Scientist: A lone arginine stands out among the glycines, hydrophobic side chains and acids at this site on the target, a putative pterin-4-alpha-carbinolamine dehydratase.

The target reads: MSDTLSDEEIDRQLPDGWEQDGEEIVRTFEFDSYLPGVGFASGVAGLAEAAWHHPEITITWGEVEVRLTTHDAGGITEKDIDLAARCNEIYE

Our 93-residue minibinder starts as: SAEEAYELFYLFVEGQIQYFEEQGFEDEEVQEALERFKEKAYARIERFKELLEEIEEEYDDEEEIERRIAEALEEAIEETLADKRELKRVINQ

Backbone model:
């Protein structure tokens, strides 16, 4: 069981492009068309399943929003930070 | 399930390839590197499909099968990202 991170810990560890929104962290990834976004989301879904830690993913034309929190902990944990960084790796 | 994992990986690969093709690279060395990336990615899709079939044939326990499928999908994605890093190295040189 992971402990929730303080706001200061989140500020230090939050990957580039991610923001804290209350008890969640969020990033909107931009694309020039639809299918690269679907491909990105599919990669994120695969990594999430392997980690057994599932984000909220919203796919629209040209944008994919990913939101992460750890429901069982009631906040943001290192699992959220780790998966956020992996999302960046898929995007970049 | 195996079918779902295959579809996720296929869509991931197609999205990655389309991203790079949309960039319109003109450099011949970059174009050759992109073609190698695509060849490796499509070959990986075929090997991944075979691996998924082997997992379902070798094991009986549904939880074990799903765990191994998820691990195989993660590895396939990671190997594709490693190939992408090599492509980006060529792009950036």
């Amino acid at each position: 069981m992971s402990d929730t991170l303080s706001d200061e810990e989140i500020d230090r560890q939050l990957p580039d492009g991610w923001e804290q929104d209350g008890e969640e962290i969020v990033r909107t990834f931009e694309f020039d068309s639809y299918l690269p976004g679907v491909g990105f989301a599919s990669g994120v879904a695969g990594l999430a399943e392997a980690a057994w830690h599932h984000p909220e993913i919203t796919i629209t034309w040209g944008e994919v929003e990913v939101r992460l929190t750890t429901h069982d902990a009631g906040g943001i944990t290192e699992k959220d930070i780790d998966l956020a960084a992996r999302c960046n790796e898929i995007y970049e | 399930s195996a079918e779902e994992a295959y579809e996720l990986f296929y869509l991931f690969v197609e999205g990655q390839i389309q991203y790079f093709e949309e960039q319109g690279f003109e450099d011949e060395e970059v174009q050759e590197a992109l073609e190698r990336f695509k060849e490796k990615a499509y070959a990986r899709i075929e090997r991944f499909k075979e691996l998924l079939e082997e997992i379902e044939e070798e094991y009986d326990d549904e939880e074990e099968i799903e765990r191994r499928i998820a691990e195989a999908l993660e590895e396939a994605i990671e190997e594709t990202l490693a190939d992408k890093r090599e492509l980006k190295r060529v792009i950036n040189q």

How does it sit?

Colleague: Its first and third helices lie across target G39, G43 and G46, with the third reaching that arginine, R86. All structures and binding outcomes here are computed, with nothing measured.

Scientist: What does L73I/I77R do? In the binder's third helix, L73 rests on target G46, and I77 on G43, G46 and L47.

Colleague: Predicted affinity is much lower, and no reliable bound pose emerges. Burying a charge against that nonpolar patch is probably costly, though L73I may share the blame.

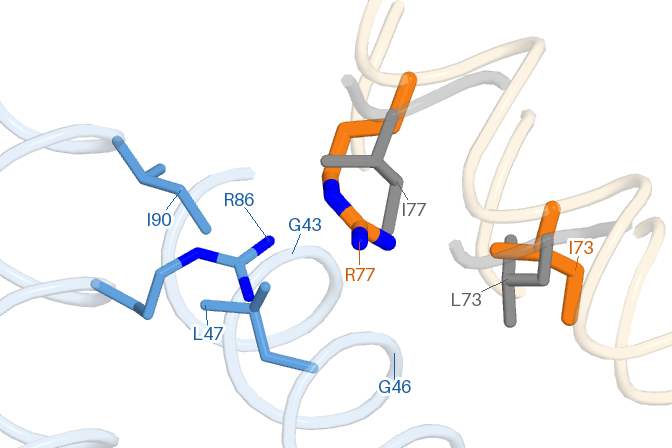
L73I/I77R near target G43, G46 and L47, with old side chains gray, new ones orange and target residues blue. Here and below, any dashes link polar atoms that lie close in one sampled model; a bond that most other predictions lack is treated as absent in the text.

Scientist: And Y19R, in the first helix? The tyrosine only grazes target P36.

Colleague: Predicted affinity is much higher, making this the incumbent, the design that later changes build on. R19 lies against target F31, P36 and Y91 and hydrogen-bonds to the Y91 backbone. Its long stem seems to suit those rings while its tip reaches a polar partner. Binder F12 and Q16 also gain contact with target I90.

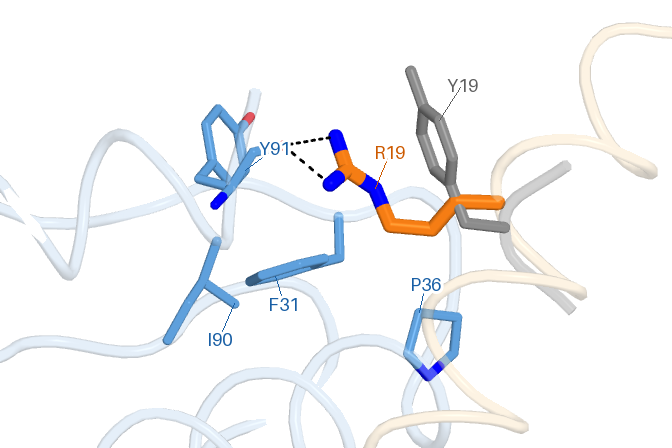
Y19R with target F31, P36, I90 and Y91.

Scientist: Take A70M/K84Y. Binder A70 skims target E49 and A50, while K84 hydrogen-bonds to the backbone of E89 and I90.

Colleague: This pair has much lower predicted affinity. M70 settles against E49 and A50, and Y84 bonds to the backbone of target E92, but F12 and Q16 lose I90. Either bulky residue might be displacing the binder.

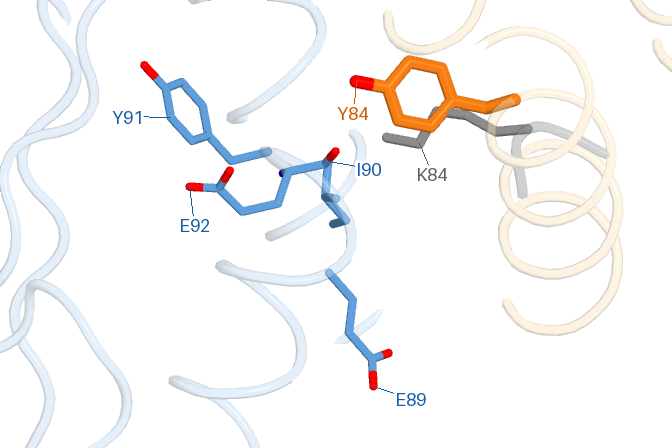
K84Y with target E89, I90, Y91 and E92.

Scientist: What about R19Y/D60E? R19 holds target F31, P36 and Y91, while D60, in a binder loop, has no lasting contact.

Colleague: Predicted affinity is much lower. Y19 again only brushes P36, and E60 stays clear of the target. This mirrors the earlier gain, so losing arginine is the likely cause.

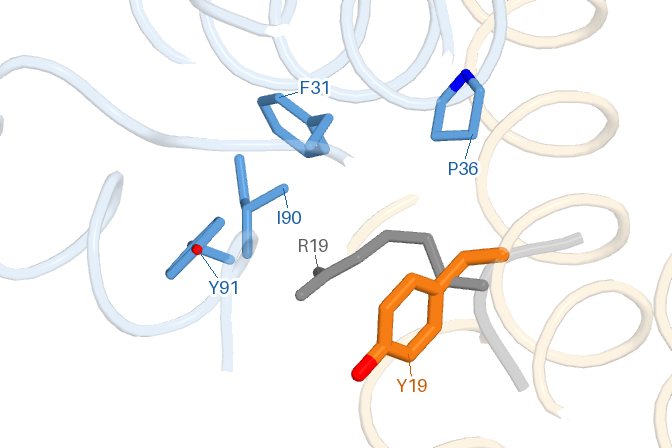
R19Y with target F31, P36, I90 and Y91.

Scientist: And R19N/L73V, replacing that same arginine and the leucine over target G46?

Colleague: The result is lower predicted affinity. V73 still covers G46, but N19 hardly reaches F31 and P36 and makes no bond to Y91. Asparagine looks too short, although valine may contribute.

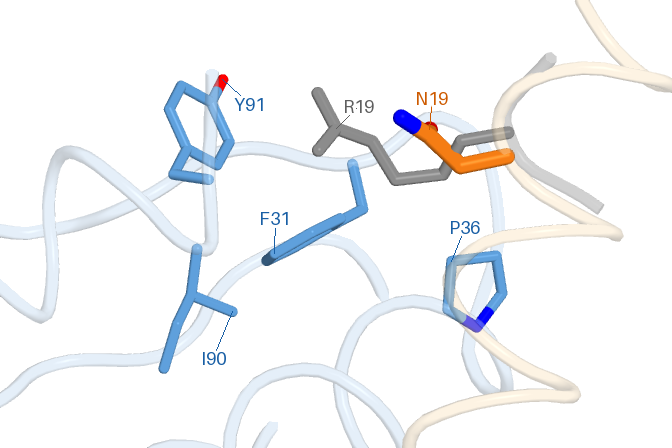
R19N with target F31, P36, I90 and Y91.

Scientist: Binder L11 sits loosely beside target V38, G39 and S42. How does L11Y fare?

Colleague: Predicted affinity is about the same, so the incumbent stays. Y11 only skims G39 and S42, suggesting that this position is peripheral.

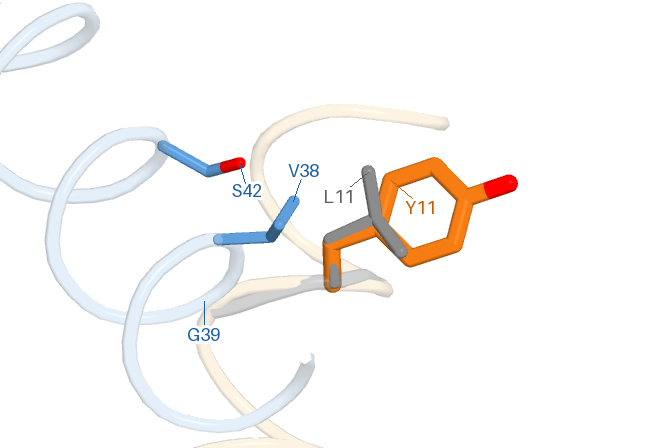
L11Y with target V38, G39 and S42.

Scientist: Binder E22 hydrogen-bonds to target S33 but lies near the like charge of D32. What follows from E22G?

Colleague: Lower predicted affinity. G22 makes no lasting contact, and binder Q18 loses both its bond to S33 and its contact with P36. Those interactions apparently outweigh any repulsion, and glycine may also loosen the helix.

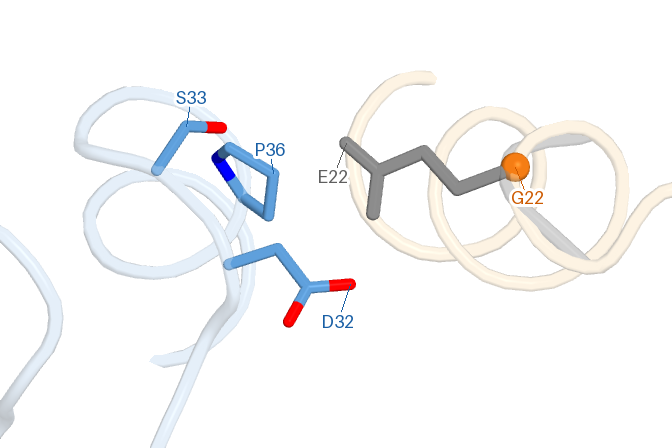
E22G with target D32, S33 and P36.

Scientist: In the third helix, L81 leans on target I90. And L81W?

Colleague: Predicted affinity ends up much lower. W81 touches E89 and I90 and bonds to the E89 backbone, but binder Q16 and K84 each lose a backbone hydrogen bond there. The large ring probably crowds them out.

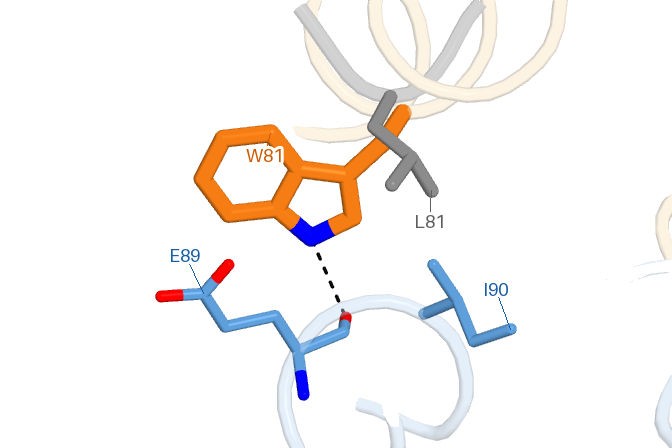
L81W with target E89 and I90.

Scientist: Consider E22T/E74V. E22 bonds to target S33, and E74 touches A50 while forming a salt bridge with R86.

Colleague: Together they give much lower predicted affinity. T22 loses touch with the target, and V74 meets L47 but cannot pair with R86. Both polar losses could matter, as could placing beta-branched residues in helices.

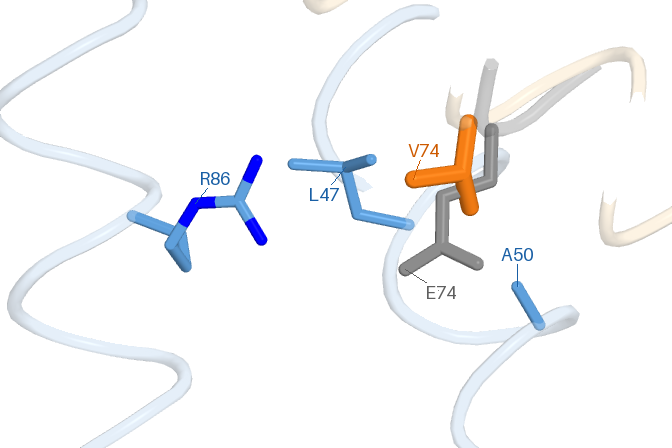
E74V with target L47, A50 and R86.

Scientist: What if that R86 partner changes alone, as E74R?

Colleague: Predicted affinity is lower. R74 lies along target L47 and A50, but the salt bridge is gone. Nonpolar contact seemingly cannot replace an opposite charge beside R86.

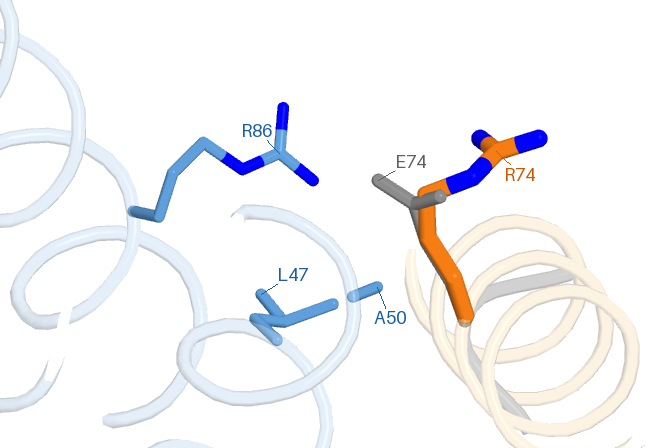
E74R with target L47, A50 and R86.

Scientist: How about E22D/I45T? E22 reaches target S33, while I45, in the binder's second helix, has no regular target contact.

Colleague: Here predicted affinity is lower. Neither new residue holds on to the target, and Q18 loses its S33 bond. Aspartate keeps the charge but may lack the reach, and I45T could disturb the binder's own packing.

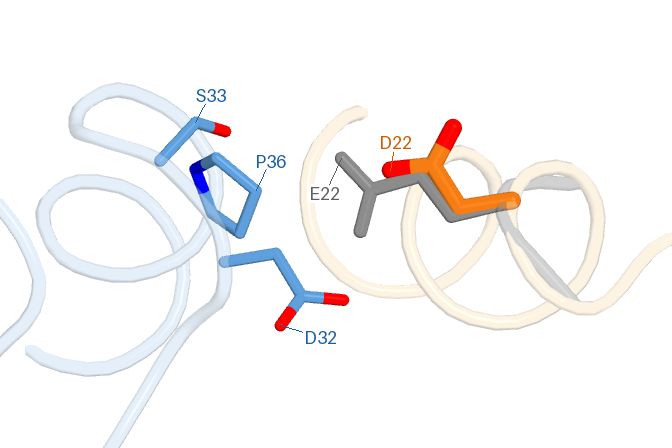
E22D with target D32, S33 and P36.

Scientist: And R19N/E22D, changing the binder's contacts with both target Y91 and S33?

Colleague: That also gives lower predicted affinity. N19 only brushes F31 and P36. D22 does bond to S33 this time, so aspartate can reach, yet Q18 again loses its own bond. Both shortenings may contribute.

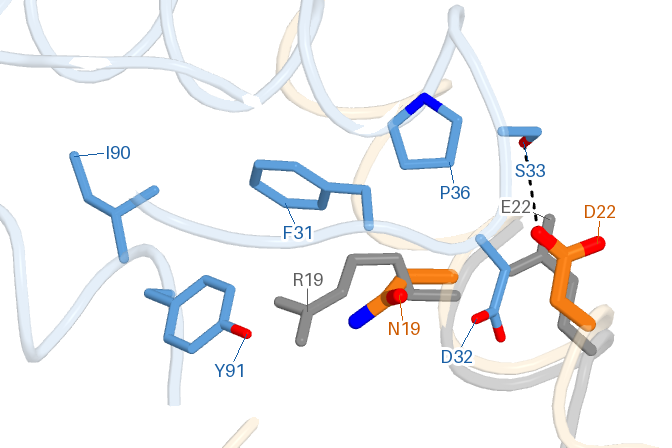
R19N/E22D with target F31, D32, S33, P36 and Y91.

Scientist: Now F12Q/E74M. Binder F12 covers target G43 and I90, and E74 pairs with R86.

Colleague: Predicted affinity is much lower, with no trustworthy pose to inspect. Losing an aromatic contact and a salt bridge together is a plausible cause, but this round cannot separate them.

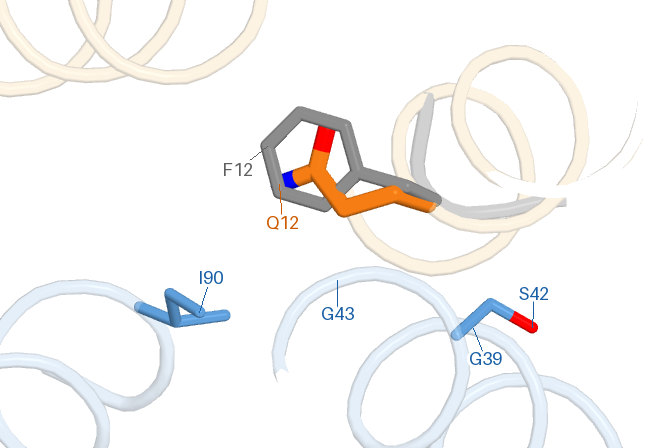
F12Q with target G39, S42, G43 and I90.

Scientist: What of Q16E/L73M? Binder Q16 bonds to the backbone of target I90, and L73 sits on G46.

Colleague: Predicted affinity is higher, and this becomes the incumbent. M73 stays on G46, while binder A70 gains contact with A50 and E74 presses closer to R86. E16 only grazes I90, F12 loses I90, and K84 loses its E89 bond. Flexible methionine may seat the third helix better, but neither change is tested alone.

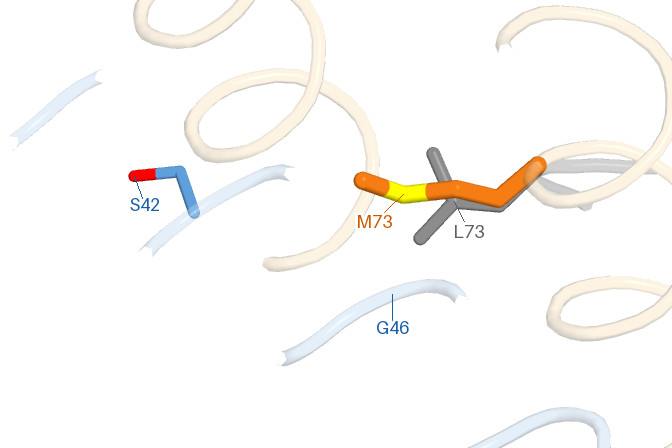
L73M with target S42 and G46.

Scientist: And F12Q by itself, where the ring now rests on target G43?

Colleague: Much lower predicted affinity results. Q12 touches G39 and G43, but binder K84 and K88 lose contacts with target E92. Glycines leave a flat patch of exposed backbone, which a broad ring probably covers better than a polar amide.

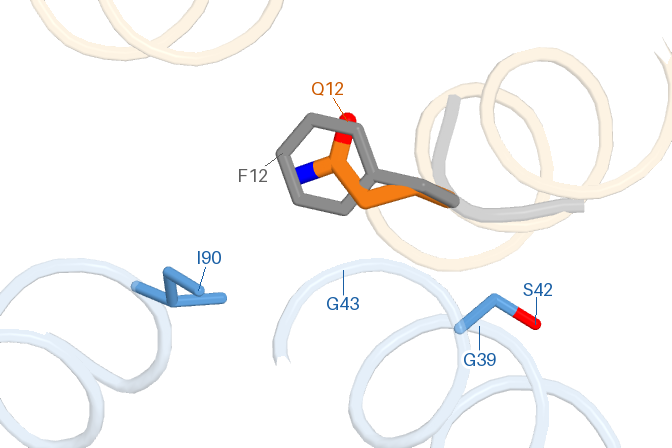
F12Q with target G39, S42, G43 and I90.

Scientist: Binder G15 lightly touches target L35, P36 and G39. What does G15N bring?

Colleague: Predicted affinity is much lower. N15 presses on P36 and G39, while Q18 loses S33 and P36, and R19 loses F31. The added side chain seems to wedge the helices apart.

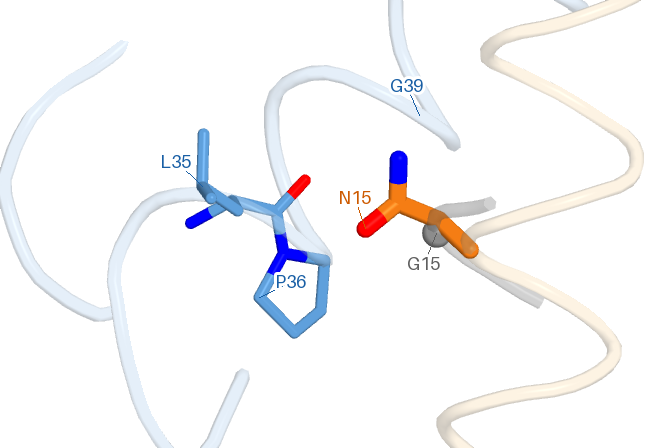
G15N with target L35, P36 and G39.

Scientist: What about E22H, replacing the acid that bonds to target S33 beside D32?

Colleague: It leaves predicted affinity much lower. H22 just brushes D32 and makes no S33 bond. That loss may matter, but the contacts don't explain why histidine costs more than glycine.

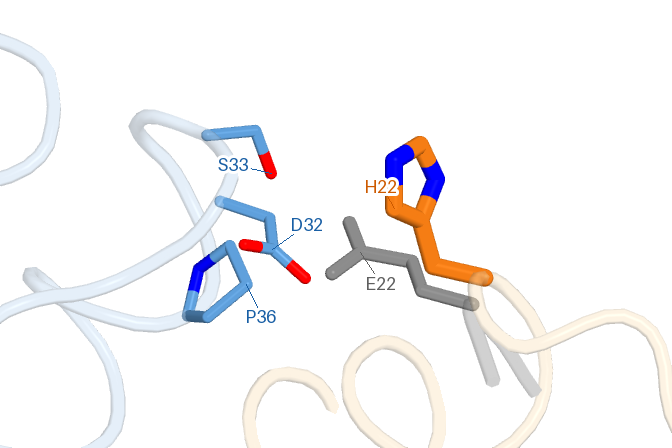
E22H with target D32, S33 and P36.

Scientist: Then I69F/E78N? Binder I69 stays off the target, while E78 forms another salt bridge with R86.

Colleague: Predicted affinity is essentially unchanged, and the incumbent stands. F69 also stays off the target, and N78 hydrogen-bonds to R86. A neutral polar partner may suffice while E74 supplies the charge.

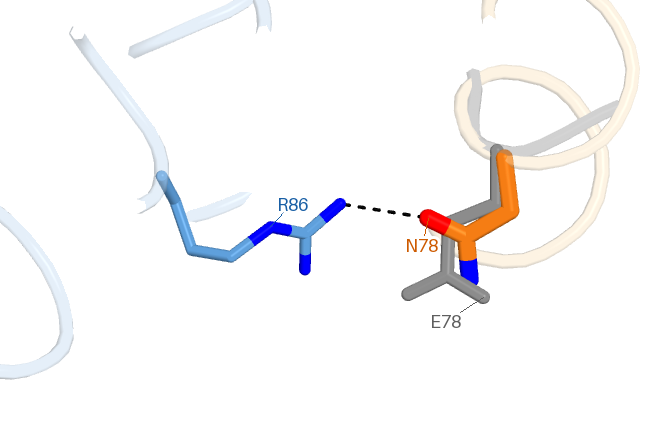
E78N with target R86.

Scientist: And L81K, at the leucine resting on target I90?

Colleague: Predicted affinity comes out much lower. K81 forms a salt bridge with E89 but leaves I90, and binder E74 loses packing against L47 and R86. As with tryptophan, a new bond to E89 apparently cannot replace leucine's fit.

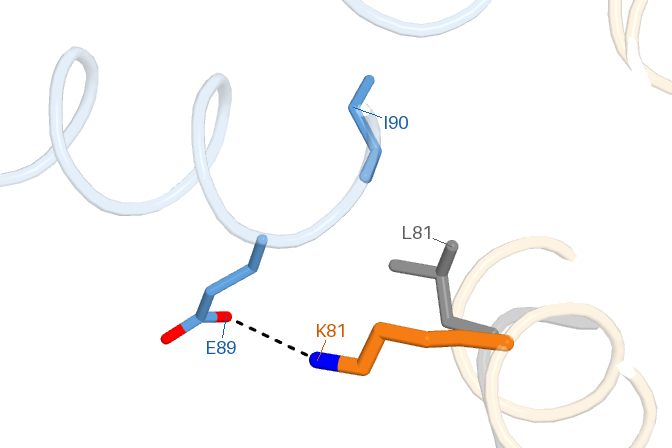
L81K with target E89 and I90.

Scientist: Which design is best overall?

Colleague: The incumbent carrying Q16E/Y19R/L73M, with a confidently modelled interface and much higher predicted affinity than the start.

Its sequence is: SAEEAYELFYLFVEGEIQRFEEQGFEDEEVQEALERFKEKAYARIERFKELLEEIEEEYDDEEEIERRIAEAMEEAIEETLADKRELKRVINQ

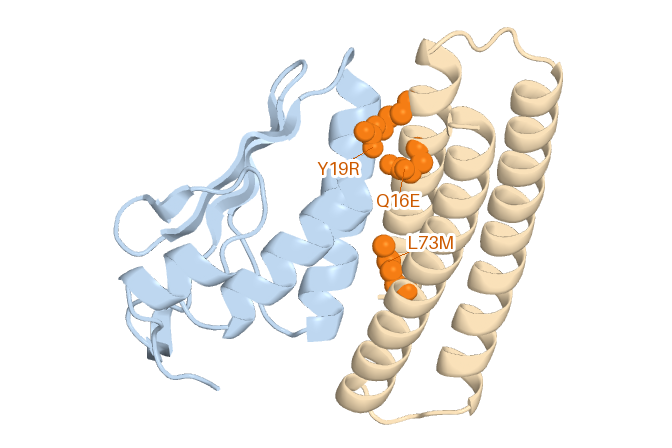
The final complex, with the target pale blue, the binder pale orange and side chains that differ from the start as orange spheres.

Scientist: So what does this target want from a binder?

Colleague: The predictions favor nonpolar cover for its glycine-rich helix, with binder F12 over G43, M73 over G46 and probably I77 against G43 and L47. They favor room at binder position 15, where glycine sits, and leucine at 81 against target I90. Around that core, they favor arginine at 19 reaching F31, P36 and the Y91 backbone, glutamate at 22 beside Q18 for S33, and glutamate at 74 for R86. Binder K84 and K88 hold the backbone at the target's end, while positions 11 and 78 look more tolerant. They disfavor bulk at 15 or 81, polar replacements in the nonpolar core, and new contacts made at the expense of neighboring ones.